# Mutating a nanobody against L-rhamnose mutarotase

The target is L-rhamnose mutarotase from Microbacteriaceae: MNRFCYTFELLPGTIALYEQEHEQVWPGVVDAMRAAGIQDYSLFRRGHTVIAWGQSTRPLDEAFAELDADPANRRWSAYIRRLMHDPLDENGELLFAPEIWRMP

The starting nanobody, numbered sequentially, is: QVQLVESGGGLVQPGGSLRLSCAASGFTFDDYEDAWFRQAPGKEREGVSWLFASDGLTTYVDSVKDRFTISRHNANNTVYLQMNMLKPEDTAIYYCAAIENTDKRHPFGYPEYWGQGTQVTVSS

This is the structural model for those sequences.
């Protein structure tokens, strides 16, 4: 399993809408994540900071490349990122956080 | 110089209606996304409606959905918020905000321009 974590900030005043939209994520998004090999995906929020954590059965670069190409995920991402402050780096990639320690 | 001026607030009984206006000047209106925010006493400023000019999408928080309608009139650079079936919980200062649509990688930034606010009070 390839574990991953990335973070982003929500724009001021968007927390309620962000959480509301995740009560019913658009059709096909979860299927696209599963097809890419993503499992056990969770979003955590503290204040305006959102932390995404999950696992992949595939190498992360392959999993996220497939996910980024999926039409349902592209539509959802283009919409939901409107609620975020600078969610991607200069190369258009998610702000992945390296795992610095794991309990044995 | 960009300016946003809200008007149309006031005192209204529960179940009443108000229409807020936001007159914009000092920029090309098509380059900005529009939003209405509100701030109740002792609470953080909260977005309540958005108009995404690039595709015309409108969205609302659940607490105002089906009661509030955001619209935009390009000919006079004005954004409106029609508020129906008002509740005491809608009592707040309402702010118009404009968000510059500058870059595909950063489709939205923090609202760059704010109005001074207009008070809406819903009380019997």
């Amino acid at each position: 399993m390839n574990r991953f974590c990335y973070t982003f900030e929500l724009l001021p005043g968007t927390i309620a809408l962000y959480e509301q939209e995740h009560e019913q994520v658009w059709p096909g998004v979860v299927d696209a994540m599963r097809a890419a090999g993503i499992q056990d995906y969770s979003l955590f929020r503290r204040g305006h900071t959102v932390i995404a954590w999950g696992q992949s059965t595939r190498p992360l670069d392959e999993a996220f490349a497939e996910l980024d190409a999926d039409p349902a995920n592209r539509r959802w991402s283009a919409y939901i990122r409107r609620l975020m402050h600078d969610p991607l780096d200069e190369n258009g990639e998610l702000l992945f956080a390296p795992e610095i320690w794991r309990m044995p | 110089q960009v300016q946003l001026v809200e008007s149309g607030g006031g005192l209204v009984q529960p179940g009443g209606s108000l229409r807020l206006s936001c007159a914009a000047s000092g920029f090309t209106f098509d380059d900005y996304e529009d939003a209405w925010f509100r701030q109740a006493p002792g609470k953080e400023r909260e977005g309540v409606s958005w108009l995404f000019a690039s595709d015309g999408l409108t969205t609302y928080v659940d607490s105002v959905k089906d009661r509030f309608t955001i619209s935009r009139h390009n000919a006079n650079n004005t954004v409106y918020l029609q508020m129906n079936m008002l509740k005491p919980e809608d009592t707040a200062i309402y702010y118009c905000a404009a968000i510059e649509n500058t870059d595909k990688r950063h489709p939205f930034g923090y609202p760059e321009y704010w109005g001074q606010g207009t008070q809406v009070t819903v009380s019997s």

Every structure and binding effect described here is a computational prediction rather than a measurement.

## Step 1: A53L and Y110F

Per the model, A53L with Y110F probably leaves recognition of the target intact. Position 53 in CDR2 makes no lasting contact as either residue. In CDR3, removing the hydroxyl at 110 leaves the ring against target Pro12 and adds contact with target Leu11, without evident benefit. The starting sequence remains the working design.

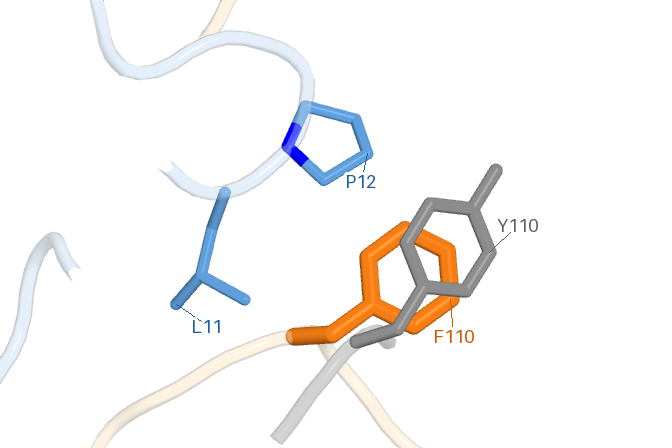
Y110F beside target Leu11 and Pro12, with the old side chain gray, the new one orange and target residues blue. In every panel, a dashed line is a polar contact in that particular model; the text counts only contacts that most of the models share.

## Step 2: E33D, K104R and R105G

Set against the working design, the E33D, K104R and R105G variant shows superior predicted binding and replaces it. None of the old residues holds a steady contact. In a shifted pose, the shorter Asp33 of CDR1 forms a salt bridge with target Arg82, while in CDR3 Arg104 hydrogen-bonds to the backbone of target Asp89 and Gly105 skims the surface. Binder His106 gains backbone hydrogen bonds with target Met84 and His85, although binder Thr59 loses its bond to target Tyr79. No single mutation can take the credit.

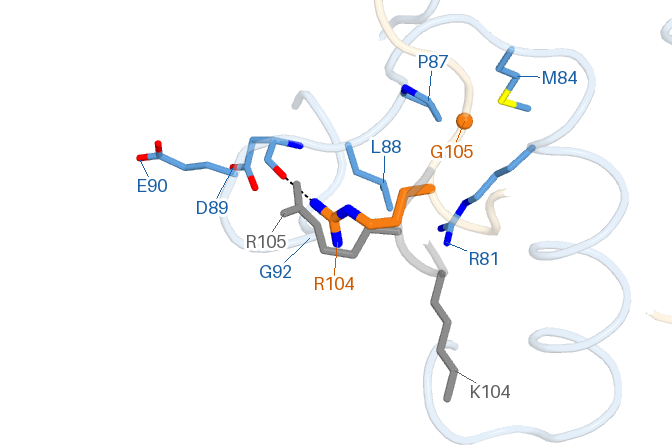
K104R and R105G near target Arg81, Met84, Pro87 and Asp89, with the old binder laid onto the new pose.

## Step 3: R104K and P107Y

The call for R104K with P107Y is that predicted binding is down, and neither is kept. Lys104 lacks arginine's bond to target Asp89. Tyr107 rests on target Pro87, where proline only grazed target His85 and Asp86, but binder His106 lets go of target Leu11 and Met84. Removing proline may loosen the loop.

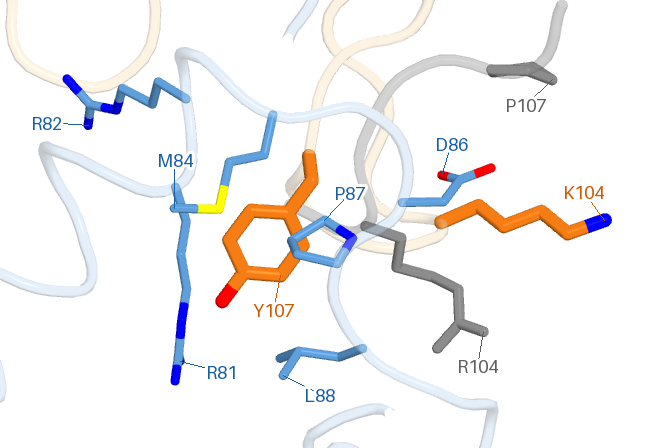
P107Y and R104K near target Met84, Asp86 and Pro87, with the old binder superposed.

## Step 4: N101E

For N101E, computed binding is steady, and the working design stands. Asparagine and glutamate at this CDR3 position both merely brush target Arg82. An opposite charge nearby does not guarantee a salt bridge.

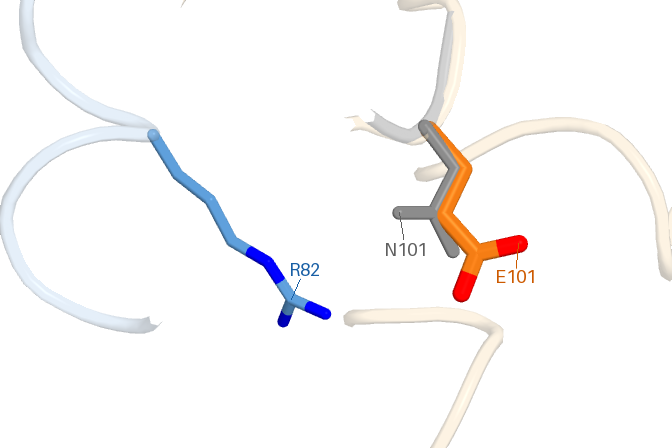
N101E beside target Arg82.

## Step 5: W50I and D103N

As a result of W50I and D103N, much predicted affinity is lost, and the pair is dropped. The model can no longer place the binder reliably. Trp50 in CDR2 had covered target Leu17, whereas Asp103 in CDR3 hardly reached target Arg81. Losing the broad indole ring is the likelier cause, though it is not tested alone.

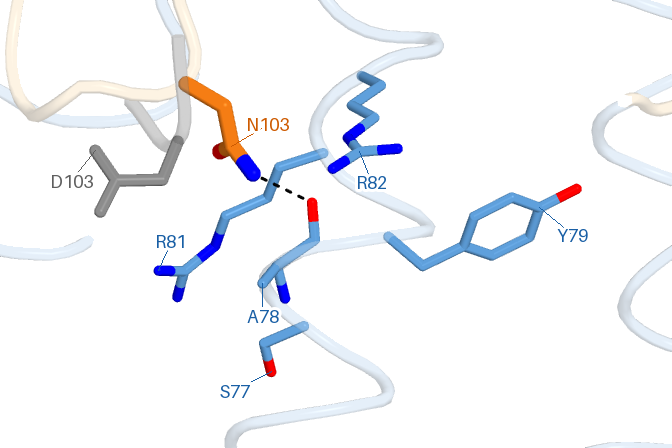
D103N near target Tyr79, Arg81 and Arg82.

## Step 6: S54A, T102V and P107Y

Together, S54A, T102V and P107Y are predicted to be detrimental to binding and are not retained. Ala54 in CDR2 lacks the hydroxyl that bonded to target Arg82, Val102 loses a faint contact with that residue, and Tyr107 only grazes target Asp86. The pose shifts, and binder His106 again releases target Leu11 and Met84, suggesting that P107Y, shared with step 3, disturbs its neighbor.

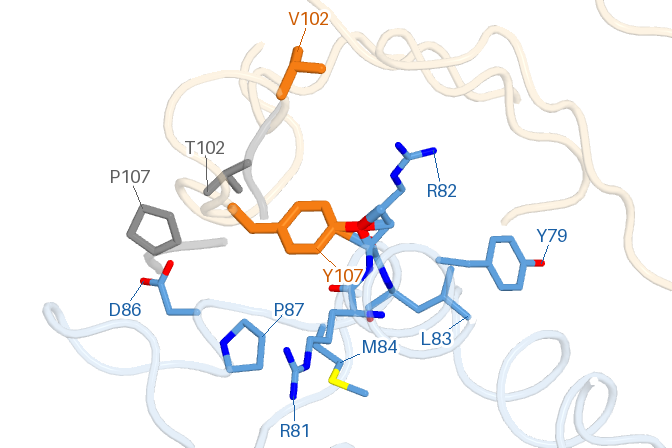
P107Y and T102V near target Arg82 and Asp86, with the old binder superposed.

## Step 7: T102V, D103K and F108D

Per the model, combining T102V, D103K and F108D probably impairs recognition severely, so all are discarded. Val102 and Lys103 lose marginal contacts with target Arg82 and Arg81, while Asp108 meets target His85 as phenylalanine did. The binder shifts, and its Leu57 leaves target Trp26. Repulsion between Lys103 and the target's arginines is one possible cause.

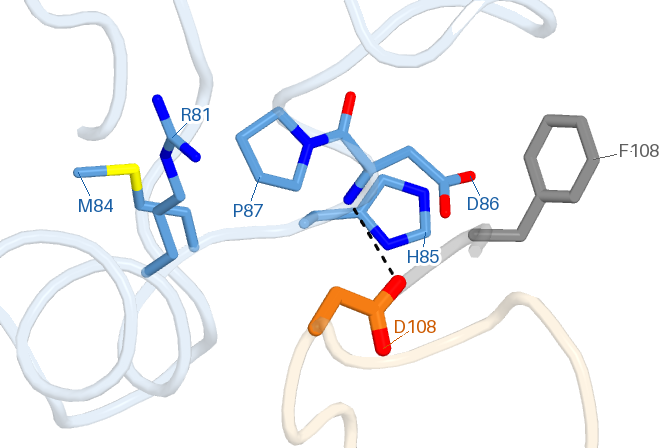
F108D near target His85 and Asp86, with the old binder superposed.

## Step 8: F52L and R104S

The F52L and R104S variant is far inferior to the working design in modelled binding and is set aside. No dependable complex emerges. Phe52 in CDR2 had lain against target Tyr79 and Arg82, whose flat groups suit an aromatic partner, and Arg104 had reached the backbone of target Asp89. Either loss could contribute.

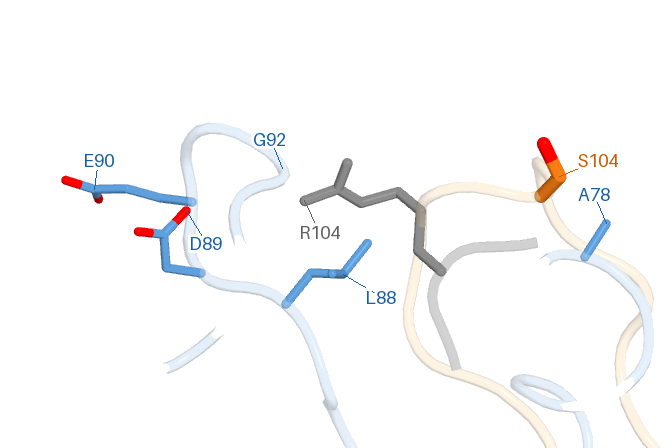
R104S near target Asp89 and Glu90, with the variant laid onto the earlier pose.

## Step 9: D33L

The prediction for D33L is that binding is sharply down, so Asp33 stays. Leucine cannot form the salt bridge to target Arg82, and the docking becomes uncertain. The original Glu33 allowed docking without that bridge, so putting a nonpolar group in place of an acid near the arginine may carry its own cost.

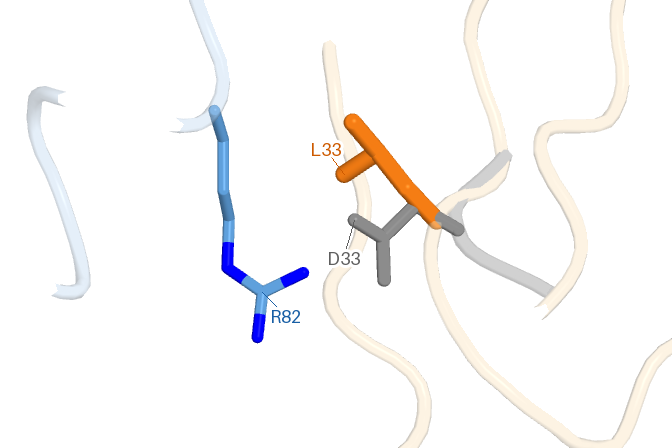
D33L beside target Arg82, with the variant laid onto the earlier pose.

## Step 10: T59F

For T59F, expected binding is far lower, and threonine is retained. Thr59 in CDR2 sits against target Leu17, whereas the variant finds no convincing position on the target. The site probably has too little room for a phenyl ring.

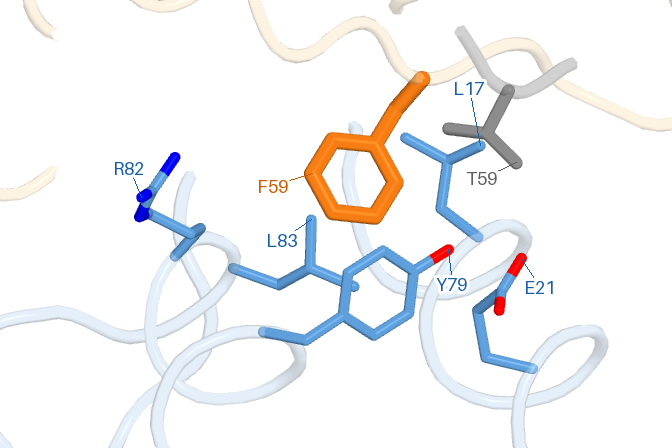
T59F among target Leu17, Glu21, Tyr79 and Leu83.

## Step 11: N101L and Y110F

With N101L and Y110F, predicted affinity is gained, and both enter the working design. Leu101 lies against target Arg82, which asparagine scarcely reached, and Phe110 meets target Pro12, which tyrosine had ceased to touch. Binder Arg104 gains a bond to the backbone of target Glu90, while binder His106 trades its backbone bonds for contact with target Arg81 and Pro87. Since Y110F brought no evident gain in step 1, leucine against arginine's hydrocarbon stem may matter more, though the backgrounds differ.

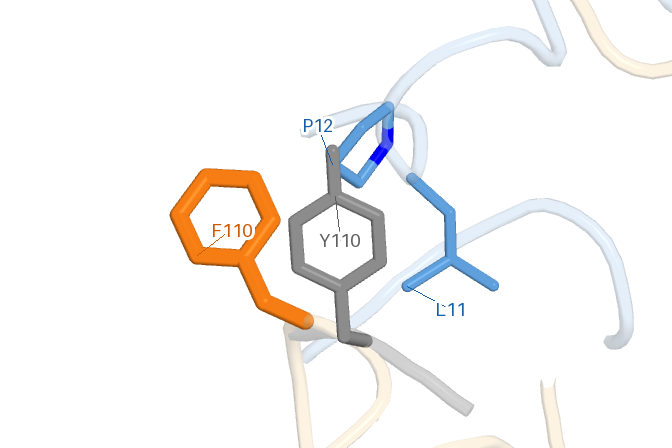
Y110F beside target Leu11 and Pro12.

## Step 12: P107H

Relative to the working design, P107H is expected to be detrimental to binding and is not adopted. Proline nestles against target Leu11, Arg82 and Met84, whereas histidine offers a backbone hydrogen bond to target His85. Binder His106 also leaves target Arg81 and Pro87. New contacts from binder Asp33 and Thr59 apparently do not compensate.

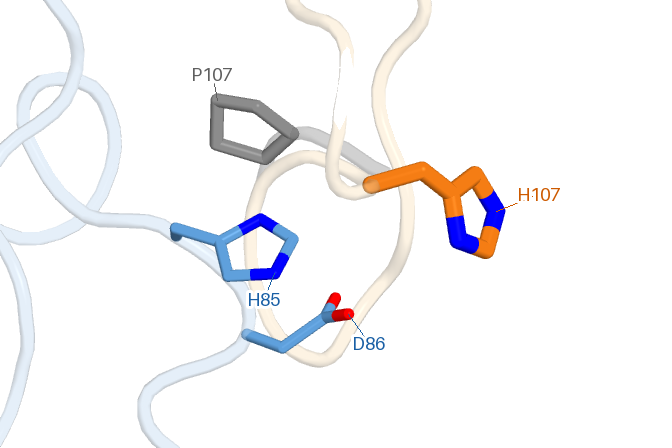
P107H near target His85 and Asp86, with the old binder superposed.

## Step 13: S54I, H106K and E112Y

Per the model, the combination of S54I, H106K and E112Y probably enhances recognition, and it is carried forward. Ile54 gives up the hydrogen bond to target Arg82, and Lys106 exchanges contact with target Arg81 and Pro87 for a light touch on target His85 and Asp86. Where Glu112 in CDR3 had no stable partner, however, Tyr112 covers target Leu11 and Pro12 and hydrogen-bonds to the latter's backbone. Binder Phe108 also settles on target His85. Tyrosine on the nonpolar patch is a plausible source of the gain, but it is not isolated.

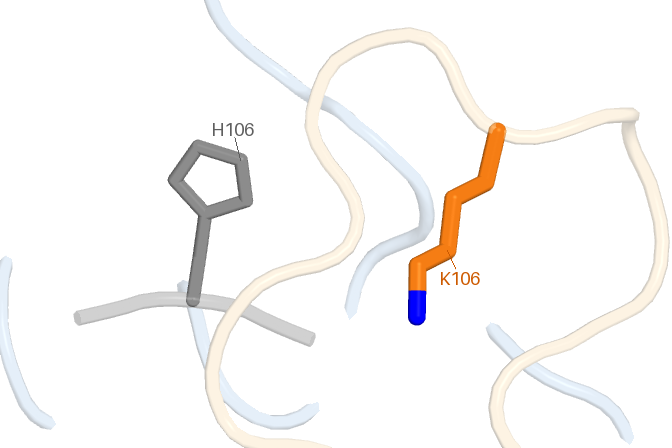
H106K, with the old binder superposed and no target residue near enough to draw.

## Step 14: L57R and P107H

Compared with the working design, the L57R and P107H variant has greatly inferior computed binding and is rejected. Leu57 in CDR2 touches target Trp26 and Tyr79, but arginine keeps only the tryptophan. His107 loses the backbone bond that proline now makes to target His85, and binder Phe108 leaves that residue too. Both loops may therefore share the damage.

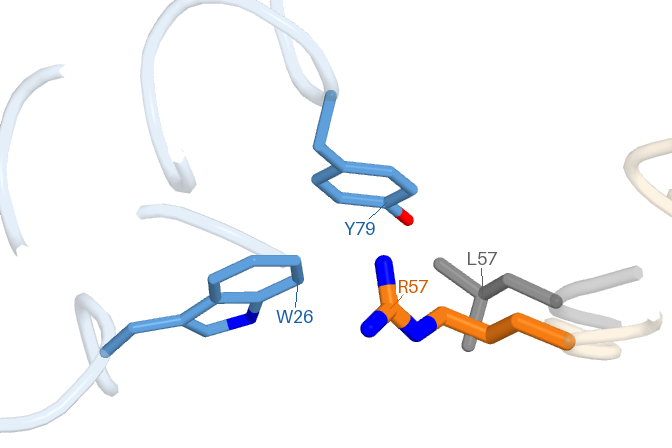
L57R beside target Trp26 and Tyr79.

## Step 15: L101A

The call for L101A is that modelled binding is down, so leucine stays. Alanine makes a backbone hydrogen bond to target Arg82 in place of leucine's packing, and binder Phe108 loses target His85. Despite added contacts from binder Trp50 and Ile54, a larger nonpolar side chain seems preferable here.

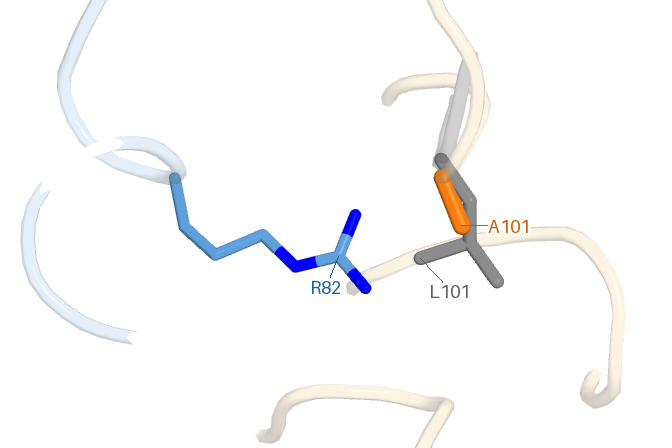
L101A beside target Arg82.

## Step 16: L101G and G105T

For L101G with G105T, predicted binding is lower, and neither is kept. Like alanine, Gly101 reaches target Arg82 only through its backbone, and binder Phe108 again parts from target His85. Thr105 loses glycine's slight contact with target Asp86. The result fits a preference for leucine at 101, although G105T may contribute.

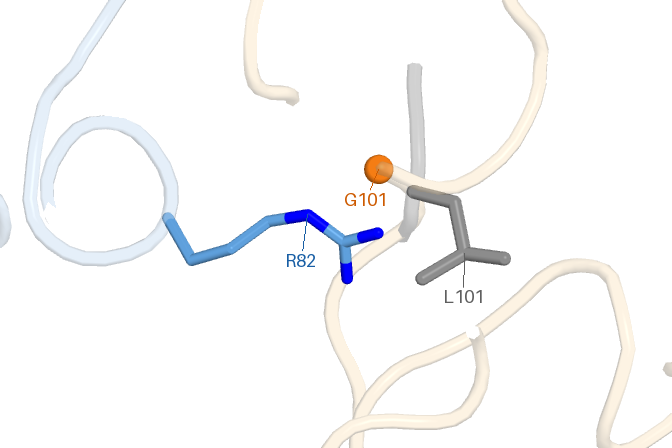
L101G beside target Arg82.

## Step 17: P107H

When P107H is made alone in the present working design, computed affinity is lost, and proline remains. The pose shifts, and a backbone bond to target His85 gives way to contact with target Asp86. Binder Phe108 likewise leaves the histidine for a backbone bond with the aspartate. Proline's rigid ring may hold CDR3 in a more favorable shape.

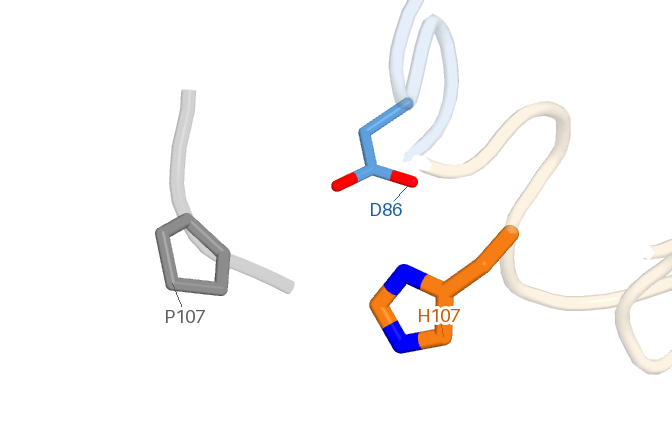
P107H beside target Asp86, with the old binder superposed.

## Step 18: L57R

L57R alone is predicted to be highly detrimental to binding and is discarded. Arginine touches target Trp26 and Tyr79 just as leucine does, so the contacts do not explain the loss. Partly burying a charge may be costly, and this mutation could account for much of step 14.

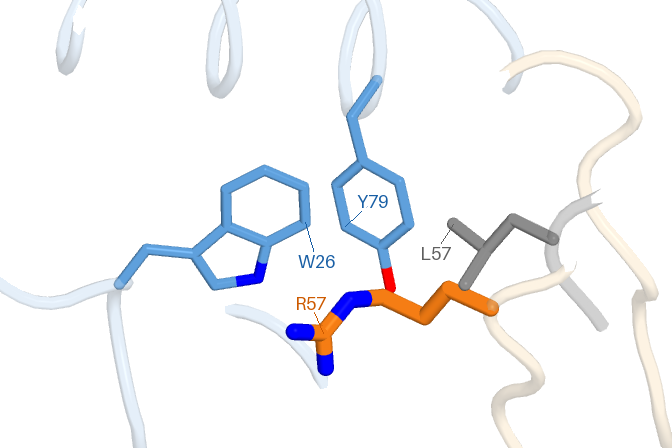
L57R beside target Trp26 and Tyr79.

## Step 19: F108D

Per the model, F108D probably enhances recognition of the target, and it joins the working design. Asp108 gives up phenylalanine's contact with target His85 and finds no lasting partner, while binder Ile54 comes to rest on target Arg82. These contacts do not clearly explain the gain. The same mutation belonged to a far poorer variant in step 7, which shows how companions or background can obscure a useful change.

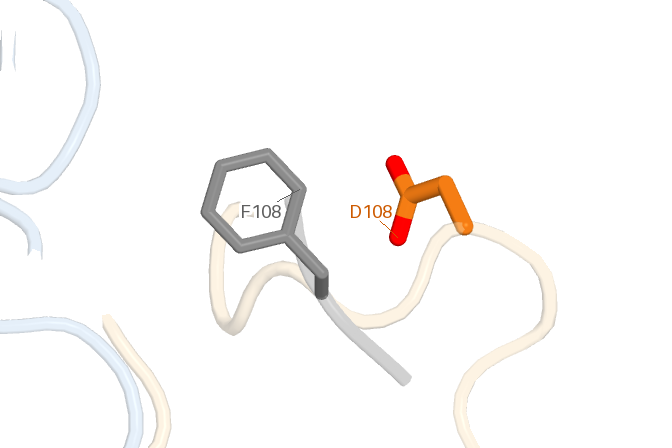
F108D, with the old binder superposed and no target residue near enough to draw.

## The accumulated mutations

The best design overall carries E33D, S54I, N101L, K104R, R105G, H106K, F108D, Y110F and E112Y. Its predicted binding is far better than that of the starting nanobody, and its interface is modelled with confidence.

Its sequence is: QVQLVESGGGLVQPGGSLRLSCAASGFTFDDYDDAWFRQAPGKEREGVSWLFAIDGLTTYVDSVKDRFTISRHNANNTVYLQMNMLKPEDTAIYYCAAIELTDRGKPDGFPYYWGQGTQVTVSS

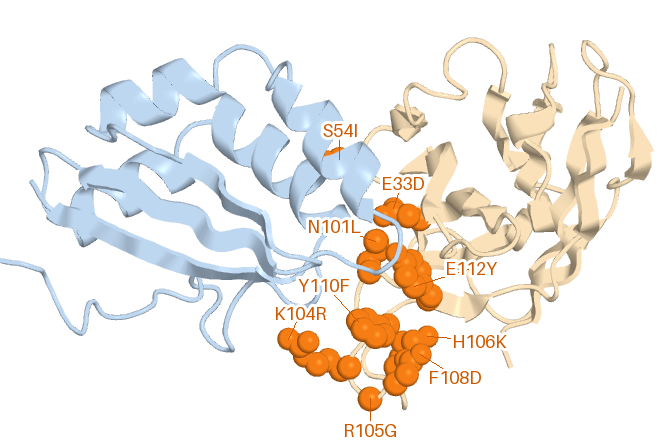
The final complex, with the target pale blue, the binder pale orange and side chains that differ from the start as orange spheres.

The predictions favor a binder that surrounds target Arg82 with a short acid at 33, an aromatic ring at 52 and aliphatic side chains at 54 and 101. Single mutations support Asp33 and Leu101 directly, whereas the other preferences are inferred from combinations. Nearby, target Trp26 and Tyr79 favor leucine over arginine at binder position 57.

Target Leu17 is covered by binder Trp50, Thr59 and Val61, with a large ring apparently suited to 50 and a small side chain to 59. Target Leu11 and Pro12 take the rings of binder Phe110, Pro111 and Tyr112. The unmutated framework also contributes, with Phe37 and Gly47 meeting target Gly13, and Tyr60 and Asp62 hydrogen-bonding to target Gln20. In CDR3, the predictions favor keeping Pro107, probably for loop shape, and prefer aspartate to phenylalanine at 108 in the final background.

They argue most strongly against leucine at 33, arginine at 57 and a bulky ring at 59, and also against shrinking Leu101. On the less direct evidence of combined mutations, they discourage removing the aromatic rings at 50 and 52 or placing a positive charge at 103.